Client: My target is a bAvd-like domain-containing protein from Alphaproteobacteria: MIVRDDNSATEALAIVEKYEAFVTYLYPILQNSPRKHGVLRDTVLAQMFTPIGGLYHAAKSRQISRLFAIDAEFATLRALLRFLARGEIKILTPHQHVTALALLAQPGGMLNAWQKKLAASGTNRVPHAAGVRKGEAGQ

My starting design is a 71-residue minibinder: NDDDEDEERKQEIYKILQEMAENYEIVISPIQSVIDSDDYSDEVKKKAFDLKLELQNKRDNVRIKMPAVLQ

Here is the predicted structure of the unmutated complex.
Amino acid sequence: MIVRDDNSATEALAIVEKYEAFVTYLYPILQNSPRKHGVLRDTVLAQMFTPIGGLYHAAKSRQISRLFAIDAEFATLRALLRFLARGEIKILTPHQHVTALALLAQPGGMLNAWQKKLAASGTNRVPHAAGVRKGEAGQ
Amino acid sequence: NDDDEDEERKQEIYKILQEMAENYEIVISPIQSVIDSDDYSDEVKKKAFDLKLELQNKRDNVRIKMPAVLQ
């Protein structure tokens, strides 16, 4: 990763560190899941690693729409976690589900704070022109 | 000039929205596999269908906004 702006690089690195706690917790649970759920397991694994690249792209480009896309990825992960915790599937126990959500909430809150900082500071490279509002593109 | 920079930025935002919509598609496909499977109960299939609809609505909401970005 190329560090071009201390604030943006610091935001991305801090969020990635907290997000990696979520990954570290969830990864072995998925790897221990029954083979019959392989399609679901592989989907969640792929979705779990997608945000990291996006966070570093957001630091480089400082494009707030990238942050909204990452927020949408976190929301998708939460929806998948709810599905994995269903009693018939049981890849996540109720305790594991609550823990995973708590671990994801911390980088989610940091992402929101970063979005607010970018909106308040104005971008130094890519101005807003399309009527994109904070949070809208992510939903 | 300013007009060229605005067009480049609009194209970048358009690409980001397109990537978001495509990511919803990537998740919808395996959820459809659950719906189509004989290995899951009707209750699980109903929940999978509800999740698919949620993801499709999110994808469609992104896609509806994409043309406006280029204007």
């Amino acid at each position: 990763m190329i560090v071009r702006d201390d604030n943006s690089a610091t935001e991305a690195l801090a969020i990635v560190e907290k997000y990696e706690a979520f990954v570290t917790y969830l990864y072995p649970i998925l790897q221990n899941s029954p083979r019959k759920h392989g399609v679901l397991r592989d989907t969640v694994l792929a979705q779990m690693f997608t945000p990291i690249g996006g966070l570093y792209h957001a630091a480089k480009s400082r494009q707030i729409s990238r942050l909204f896309a990452i927020d949408a990825e976190f929301a998708t992960l939460r929806a998948l976690l709810r599905f994995l915790a269903r009693g018939e599937i049981k890849i996540l126990t109720p305790h594991q589900h609550v823990t995973a959500l708590a671990l994801l909430a911390q980088p989610g809150g940091m992402l929101n704070a970063w979005q607010k900082k970018l909106a308040a500071s104005g971008t130094n490279r890519v101005p807003h022109a399309a009527g994109v509002r904070k949070g809208e593109a992510g939903q | 000039n300013d007009d060229d920079e605005d067009e480049e930025r609009k194209q970048e935002i358009y690409k980001i929205l397109q990537e978001m919509a495509e990511n919803y598609e990537i998740v919808i496909s395996p959820i459809q596999s659950v719906i189509d499977s004989d290995d899951y109960s009707d209750e699980v299939k109903k929940k999978a269908f509800d999740l698919k609809l949620e993801l499709q609505n999110k994808r469609d909401n992104v896609r509806i906004k994409m043309p406006a970005v280029l204007q």

Where do they meet?

Consultant: The binder lays two helices and their connecting loop across a mostly helical site. Its first helix covers target residues including Thr43, Gln47, Arg66 and Ala69, its loop reaches target His37, and its second helix faces target Arg82, Phe83, Arg86 and Glu88. Every structure and binding outcome here is computed, not measured.

Client: With E19N+P30A as the first step, is binding tightened or loosened?

Consultant: Tightened, going by the prediction, so this becomes the running best. Binder Asn19 gives up the glutamate's salt bridge to target Arg66, while Ala30 rests against target Thr43 as proline did. Alanine probably suits the helix better, though the two changes share the credit.

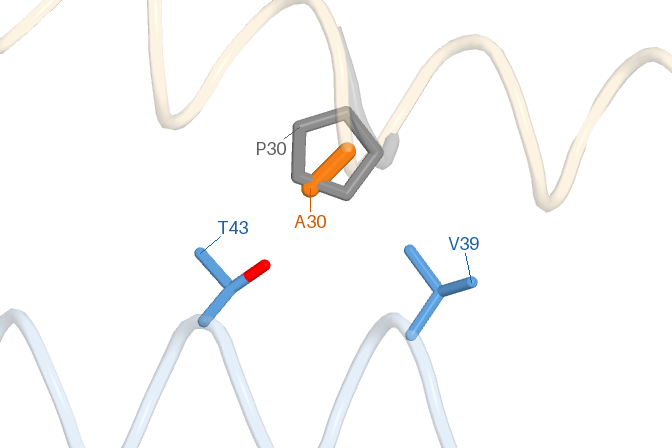
P30A beside target Val39 and Thr43, with the old side chain gray, the new one orange and target residues blue. Each close-up shows one of several predicted models, with close polar atoms joined by dashes; the text follows the consensus of the predictions, so the two can differ.

Client: Is I13Y+Y24K+D39Q expected to enhance or reduce affinity?

Consultant: It is expected to reduce it sharply. Beforehand, binder Ile13 lies against target Ser65, Tyr24 grazes target Ala72 and Thr76, and loop residue Asp39 brushes target Lys36. The variant cannot be placed reliably, so the cause stays open.

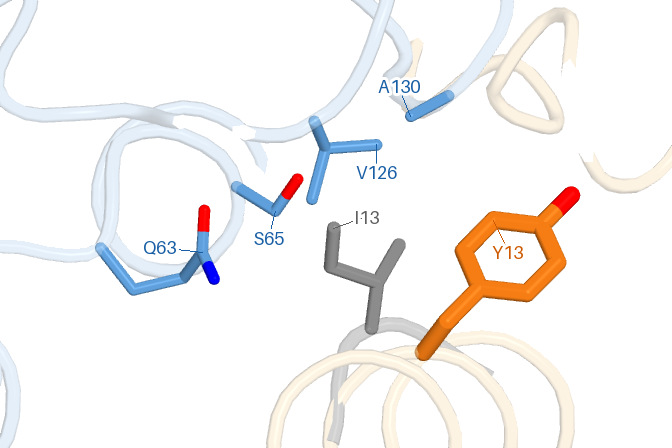
I13Y overlaid on the earlier pose, near target Gln63 and Ser65.

Client: How does Y40E+E43P+K65L change binding?

Consultant: It badly erodes predicted binding, leaving no dependable pose. The binder loses Tyr40, which hydrogen-bonds to target His37 and the backbone of Lys36. Its Glu43 and Lys65 make little contact, but proline at 43 could also disturb the second helix.

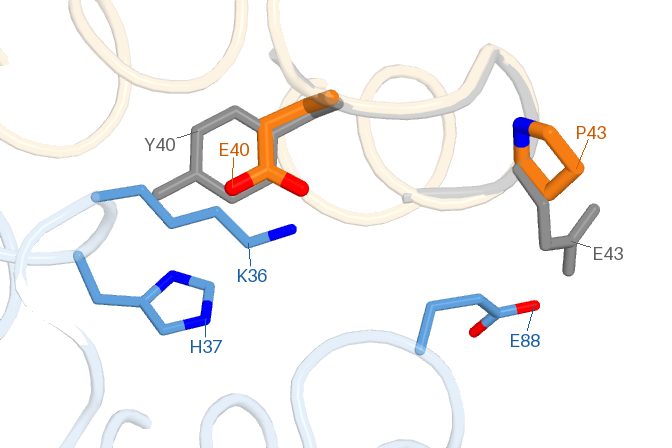
Y40E+E43P overlaid on the earlier pose, with target Lys36, His37 and Glu88.

Client: Does I13K+A30M strengthen or weaken the complex?

Consultant: It greatly weakens the modelled complex. Binder Lys13 only skims target Gln63 and Ser65, while Met30 reaches beyond target Thr43 to Val39 and Leu40. The binder shifts, so those added contacts may reflect crowding.

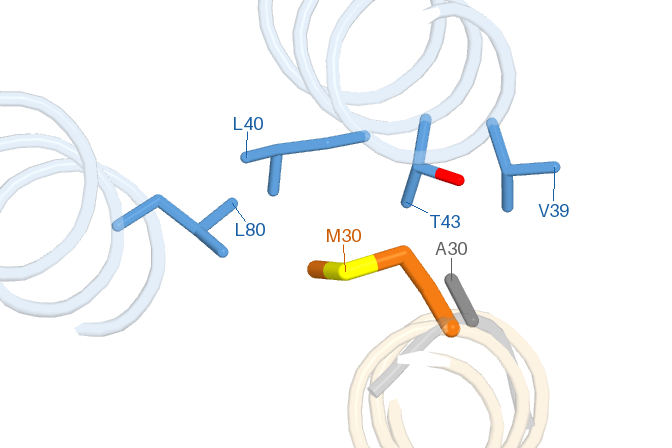
A30M among target Val39, Leu40 and Thr43.

Client: Is D2N+A48I predicted to strengthen or weaken binding?

Consultant: To weaken it severely, with no trustworthy placement. Binder Asp2 has no lasting contact, whereas Ala48 in the second helix sits against target Phe83. A branched isoleucine plausibly needs more room than that ring allows.

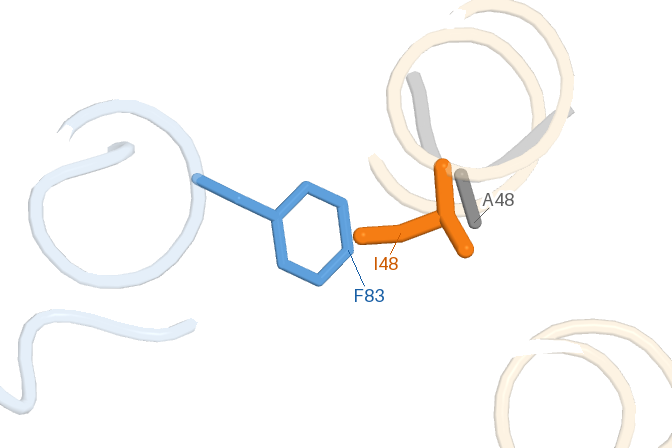
A48I overlaid on the earlier pose, beside target Phe83.

Client: With Y24F+K58L, is binding tightened or loosened?

Consultant: Loosened, by the look of the model. Binder Phe24 grazes target Ala72 and Thr76 just as tyrosine does, and position 58 has no steady partner either way. The contacts don't explain this loss.

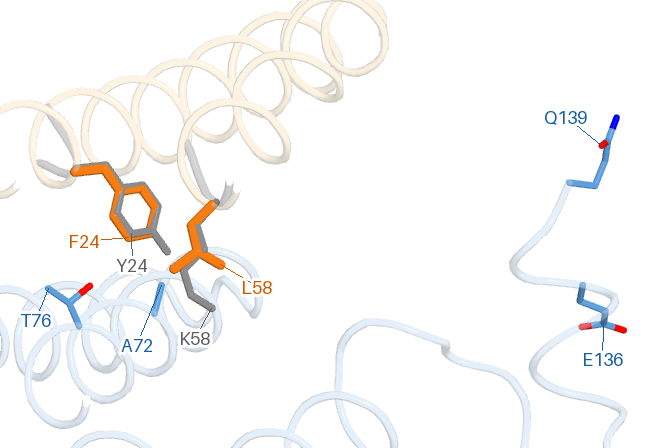
Y24F+K58L with target Ala72, Thr76, Glu136 and Gln139.

Client: Is I16Y expected to be affinity-enhancing or affinity-reducing?

Consultant: Expected to be strongly reducing. Ile16, on the binder's first helix, nestles against target Ser65 and Arg66, and this change alone leaves the pose uncertain. The aromatic ring is probably too bulky there.

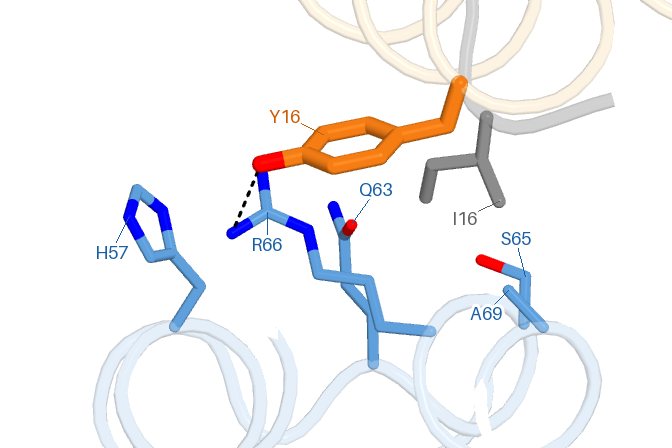
I16Y near target Ser65, Arg66 and Ala69.

Client: Briefly, what does M20G+V27M do to binding?

Consultant: It erodes computed binding heavily, and no reliable pose emerges. Binder Met20 covers target Ala69, and Val27 fits among target Gln47, Thr76 and Leu80. Glycine removes a side chain and may loosen the helix, while methionine may overfill the valine's space.

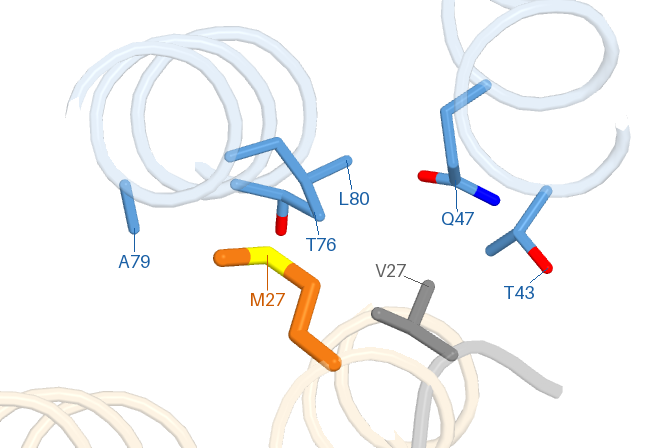
V27M among target Gln47, Thr76 and Leu80.

Client: Does K47A strengthen or weaken the complex?

Consultant: It strengthens it in the prediction and joins the running best. Lys47, on the binder's second helix, holds a positive charge near target Arg86. Alanine instead settles against that arginine and target Phe83, so relief of repulsion is a likely reason.

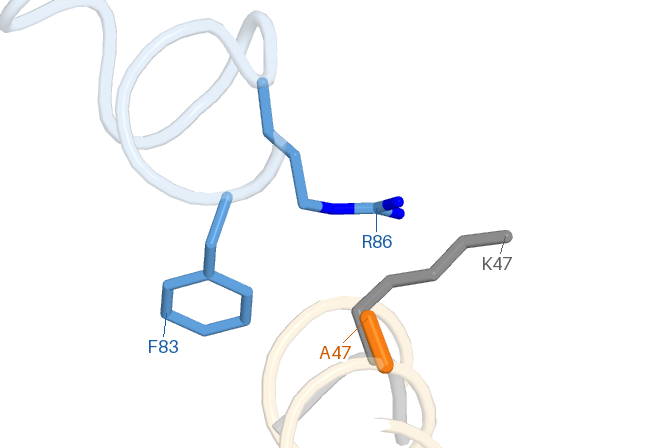
K47A beside target Phe83 and Arg86.

Client: Is E12P+S41R+L51P predicted to strengthen or weaken binding?

Consultant: Predicted to weaken it greatly, with no credible pose. In the running best, binder Glu12 forms a salt bridge with target Arg66, Ser41 hydrogen-bonds to target Glu88, and Leu51 leans on target Phe83. All three side chains are replaced, and a proline in each helix probably compounds the damage.

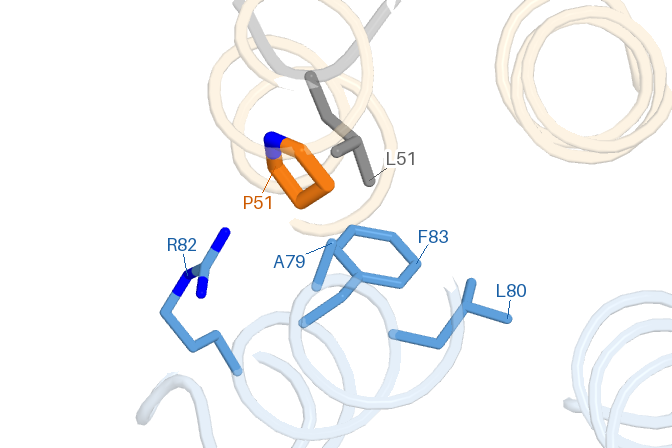
L51P near target Ala79, Leu80, Arg82 and Phe83.

Client: Does I16L+E54S+K58L tighten or loosen binding?

Consultant: It loosens modelled binding considerably. Binder Leu16 keeps the isoleucine's partners and adds target Ala69, but Ser54 loses the salt bridge to target Arg82, and Leu58 stays unengaged. Binder Glu12 and Ile13 also lose their hold on target Arg66 and Gln63, respectively. The lost charge pairs may outweigh the added packing.

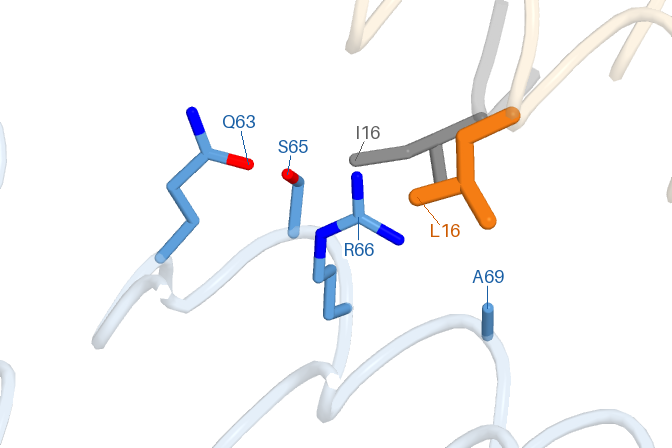
I16L with target Ser65, Arg66 and Ala69.

Client: Should I expect Y40F+V69L to enhance or reduce affinity?

Consultant: Expect a large reduction. Binder Phe40 still lies against target His37 but, lacking the hydroxyl, loses the hydrogen bonds to it and to target Lys36. Leu69 drops a faint contact with target Ala130. Binder Glu12 trades its salt bridge for a hydrogen bond to target Gln63, which binder Ile13 leaves. The missing hydroxyl is my main suspect.

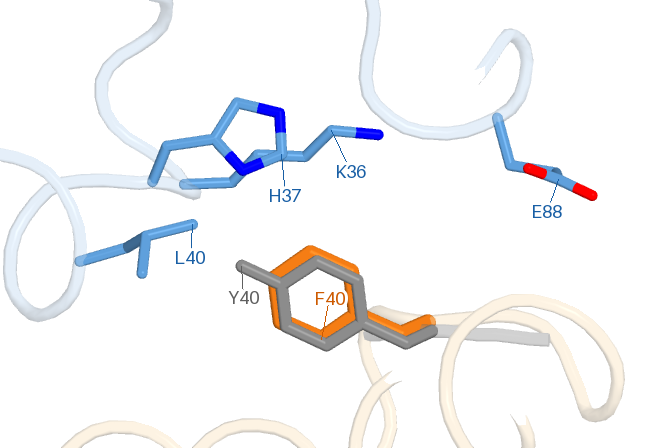
Y40F beside target Lys36 and His37.

Client: How does R9E+V44S+A68I change binding?

Consultant: It boosts predicted binding, and all three changes carry forward. Binder Glu9 grazes target Gln63 as arginine did, Ser44 meets target Glu88 and Ile89 more lightly than valine, and Ile68 loses a slight touch on target Ala129. Binder Ser41 also loses a hydrogen bond to target Glu88. These thinner contacts don't account for the gain.

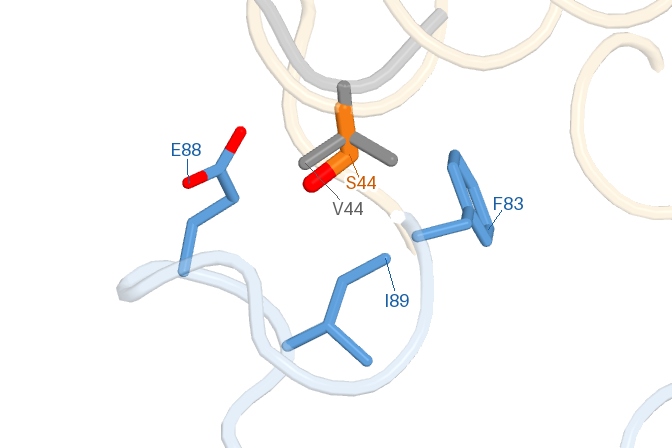
V44S near target Phe83, Glu88 and Ile89.

Client: Does A30K+S33N+V34I strengthen or weaken the complex?

Consultant: It weakens the predicted complex drastically, leaving its arrangement uncertain. Binder Ala30 sits against target Thr43, Ser33 skims target Val39, and Val34 skims target Leu40 and Phe83. Every replacement is larger, suggesting limited room along this stretch of the first helix.

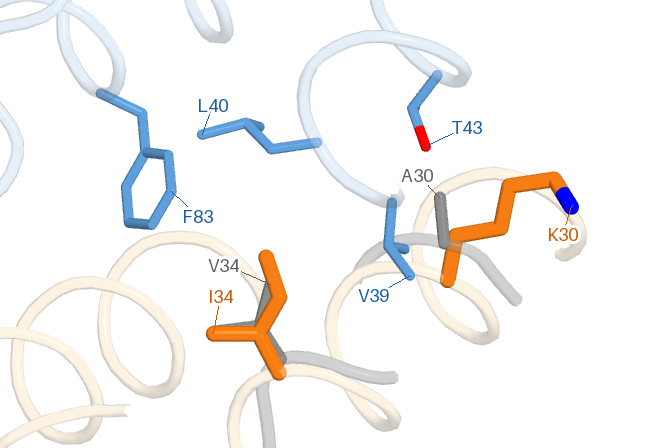
A30K+V34I with target Val39, Leu40, Thr43 and Phe83.

Client: Is I16Q+Y24M+S44F predicted to strengthen or weaken binding?

Consultant: To weaken it by a wide margin. The binder puts a polar group where Ile16 meets target Ser65 and Arg66, loses its ring at 24, and adds bulk near target Glu88 and Ile89. Without a dependable pose, I can't apportion the blame.

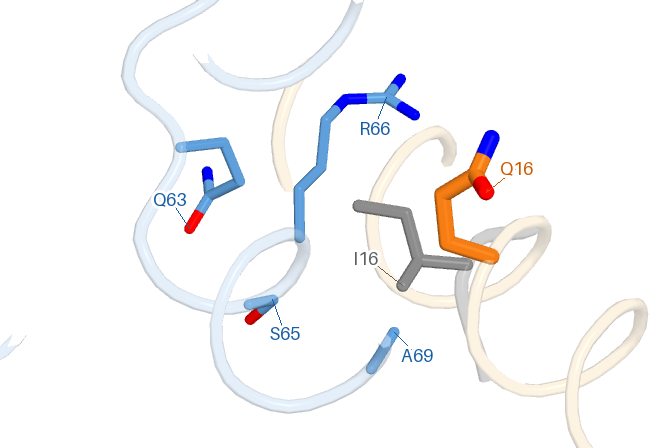
I16Q overlaid on the earlier pose, near target Ser65 and Arg66.

Client: With E9K+I16V+S44V, is binding tightened or loosened?

Consultant: Loosened, according to the model. Binder Lys9 brushes target Gln63 and Thr123, Val16 retains target Ser65 and Arg66, and Val44 regains closer contact with target Glu88 and Ile89. However, binder Ile13 and Glu43 slip off target Gln63 and Glu88, respectively, which may offset that recovery.

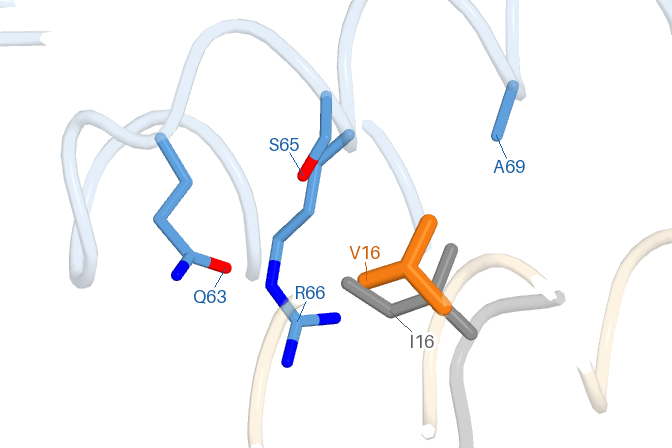
I16V beside target Gln63, Ser65 and Arg66.

Client: Is Y24M alone expected to enhance or reduce affinity?

Consultant: Expected to reduce it steeply. Binder Met24 keeps a light touch on target Ala72 but loses Thr76, and target Gln63 gains a hydrogen bond from binder Glu12 while losing binder Ile13. The tyrosine may help seat the helix, mattering more than its sparse contacts suggest.

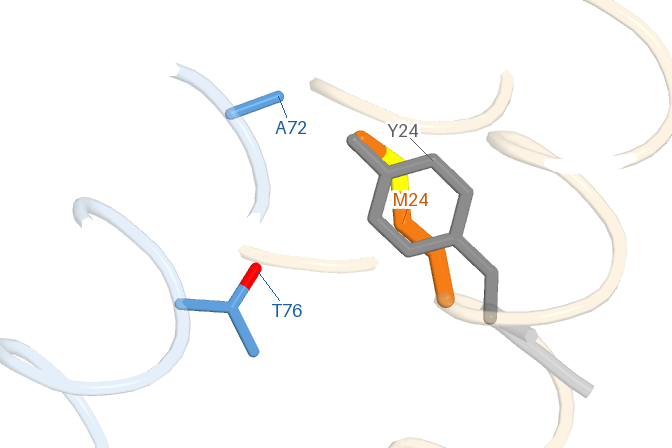
Y24M beside target Ala72 and Thr76.

Client: What does I31M+D39E do to binding?

Consultant: It leaves predicted binding about as is, so the running best stands. Binder Met31 swaps glancing contacts with target Leu40 and Leu80 for a firmer one with Phe83, while Glu39 eases off target Lys36. New hydrogen bonds reach target Glu73 and Glu88, but binder Glu54 loses its salt bridge. Gains and losses may cancel.

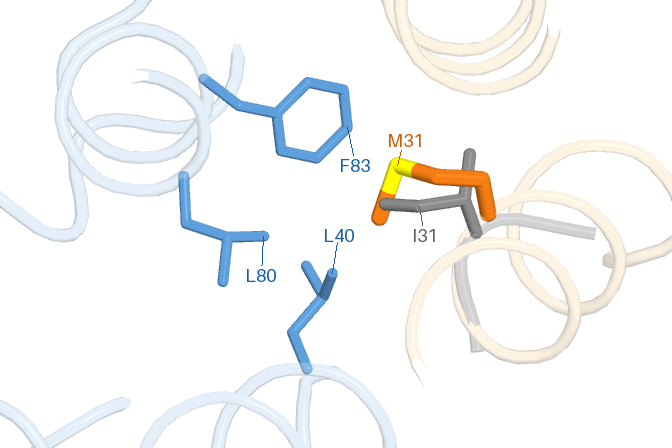
I31M among target Leu40, Leu80 and Phe83.

Client: Does I13S+Y40F strengthen or weaken the complex?

Consultant: It weakens the computed complex greatly. Binder Ser13 replaces packing against target Gln63 with a hydrogen bond, and Phe40 again forfeits the hydrogen bonds to target Lys36 and His37. That points to the hydroxyl once more, although Y40F never appears alone.

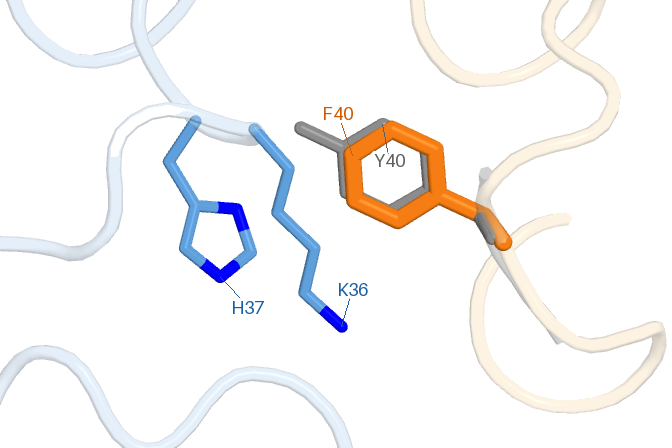
Y40F with target Lys36 and His37, the old binder overlaid on the new pose.

Client: Which design comes out best overall?

Consultant: The one carrying R9E+E19N+P30A+V44S+K47A+A68I. It is predicted to bind far better than the start, and its interface is modelled with confidence. Its sequence is: NDDDEDEEEKQEIYKILQNMAENYEIVISAIQSVIDSDDYSDESKKAAFDLKLELQNKRDNVRIKMPIVLQ

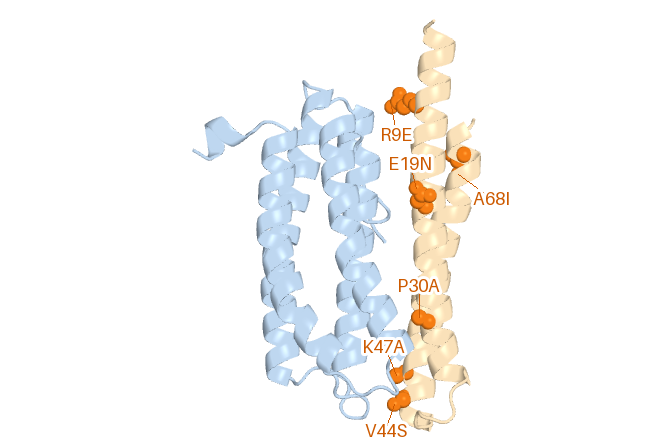
The final complex, with the target pale blue, the binder pale orange and side chains that differ from the start as orange spheres.

Client: So what does this target want from a binder?

Consultant: Along the binder's first helix, the predictions favor closely sized nonpolar side chains: Ile13 at target Gln63, Ile16 at target Ser65 and Arg66, Met20 at target Ala69, Val27 at target Thr76 and Leu80, and a small Ala30 at target Thr43. They also favor keeping binder Tyr24. On the second helix, binder Ala47, Ala48 and Leu51 gather around target Phe83.

Polar links complete the modelled interface. Binder Tyr40 hydrogen-bonds to target Lys36 and His37, and binder Asn23 to target Gln47, while binder Glu12 and Glu54 pair with target Arg66 and Arg82, respectively.

Single changes give the clearest support to binder Ile16, Tyr24 and Ala47; the rest is inferred from contacts and grouped changes. The predictions argue against a positive charge facing target Arg86, extra bulk at binder positions 16, 30 and 48, losing the Tyr40 hydroxyl, and putting proline or glycine into the binding helices.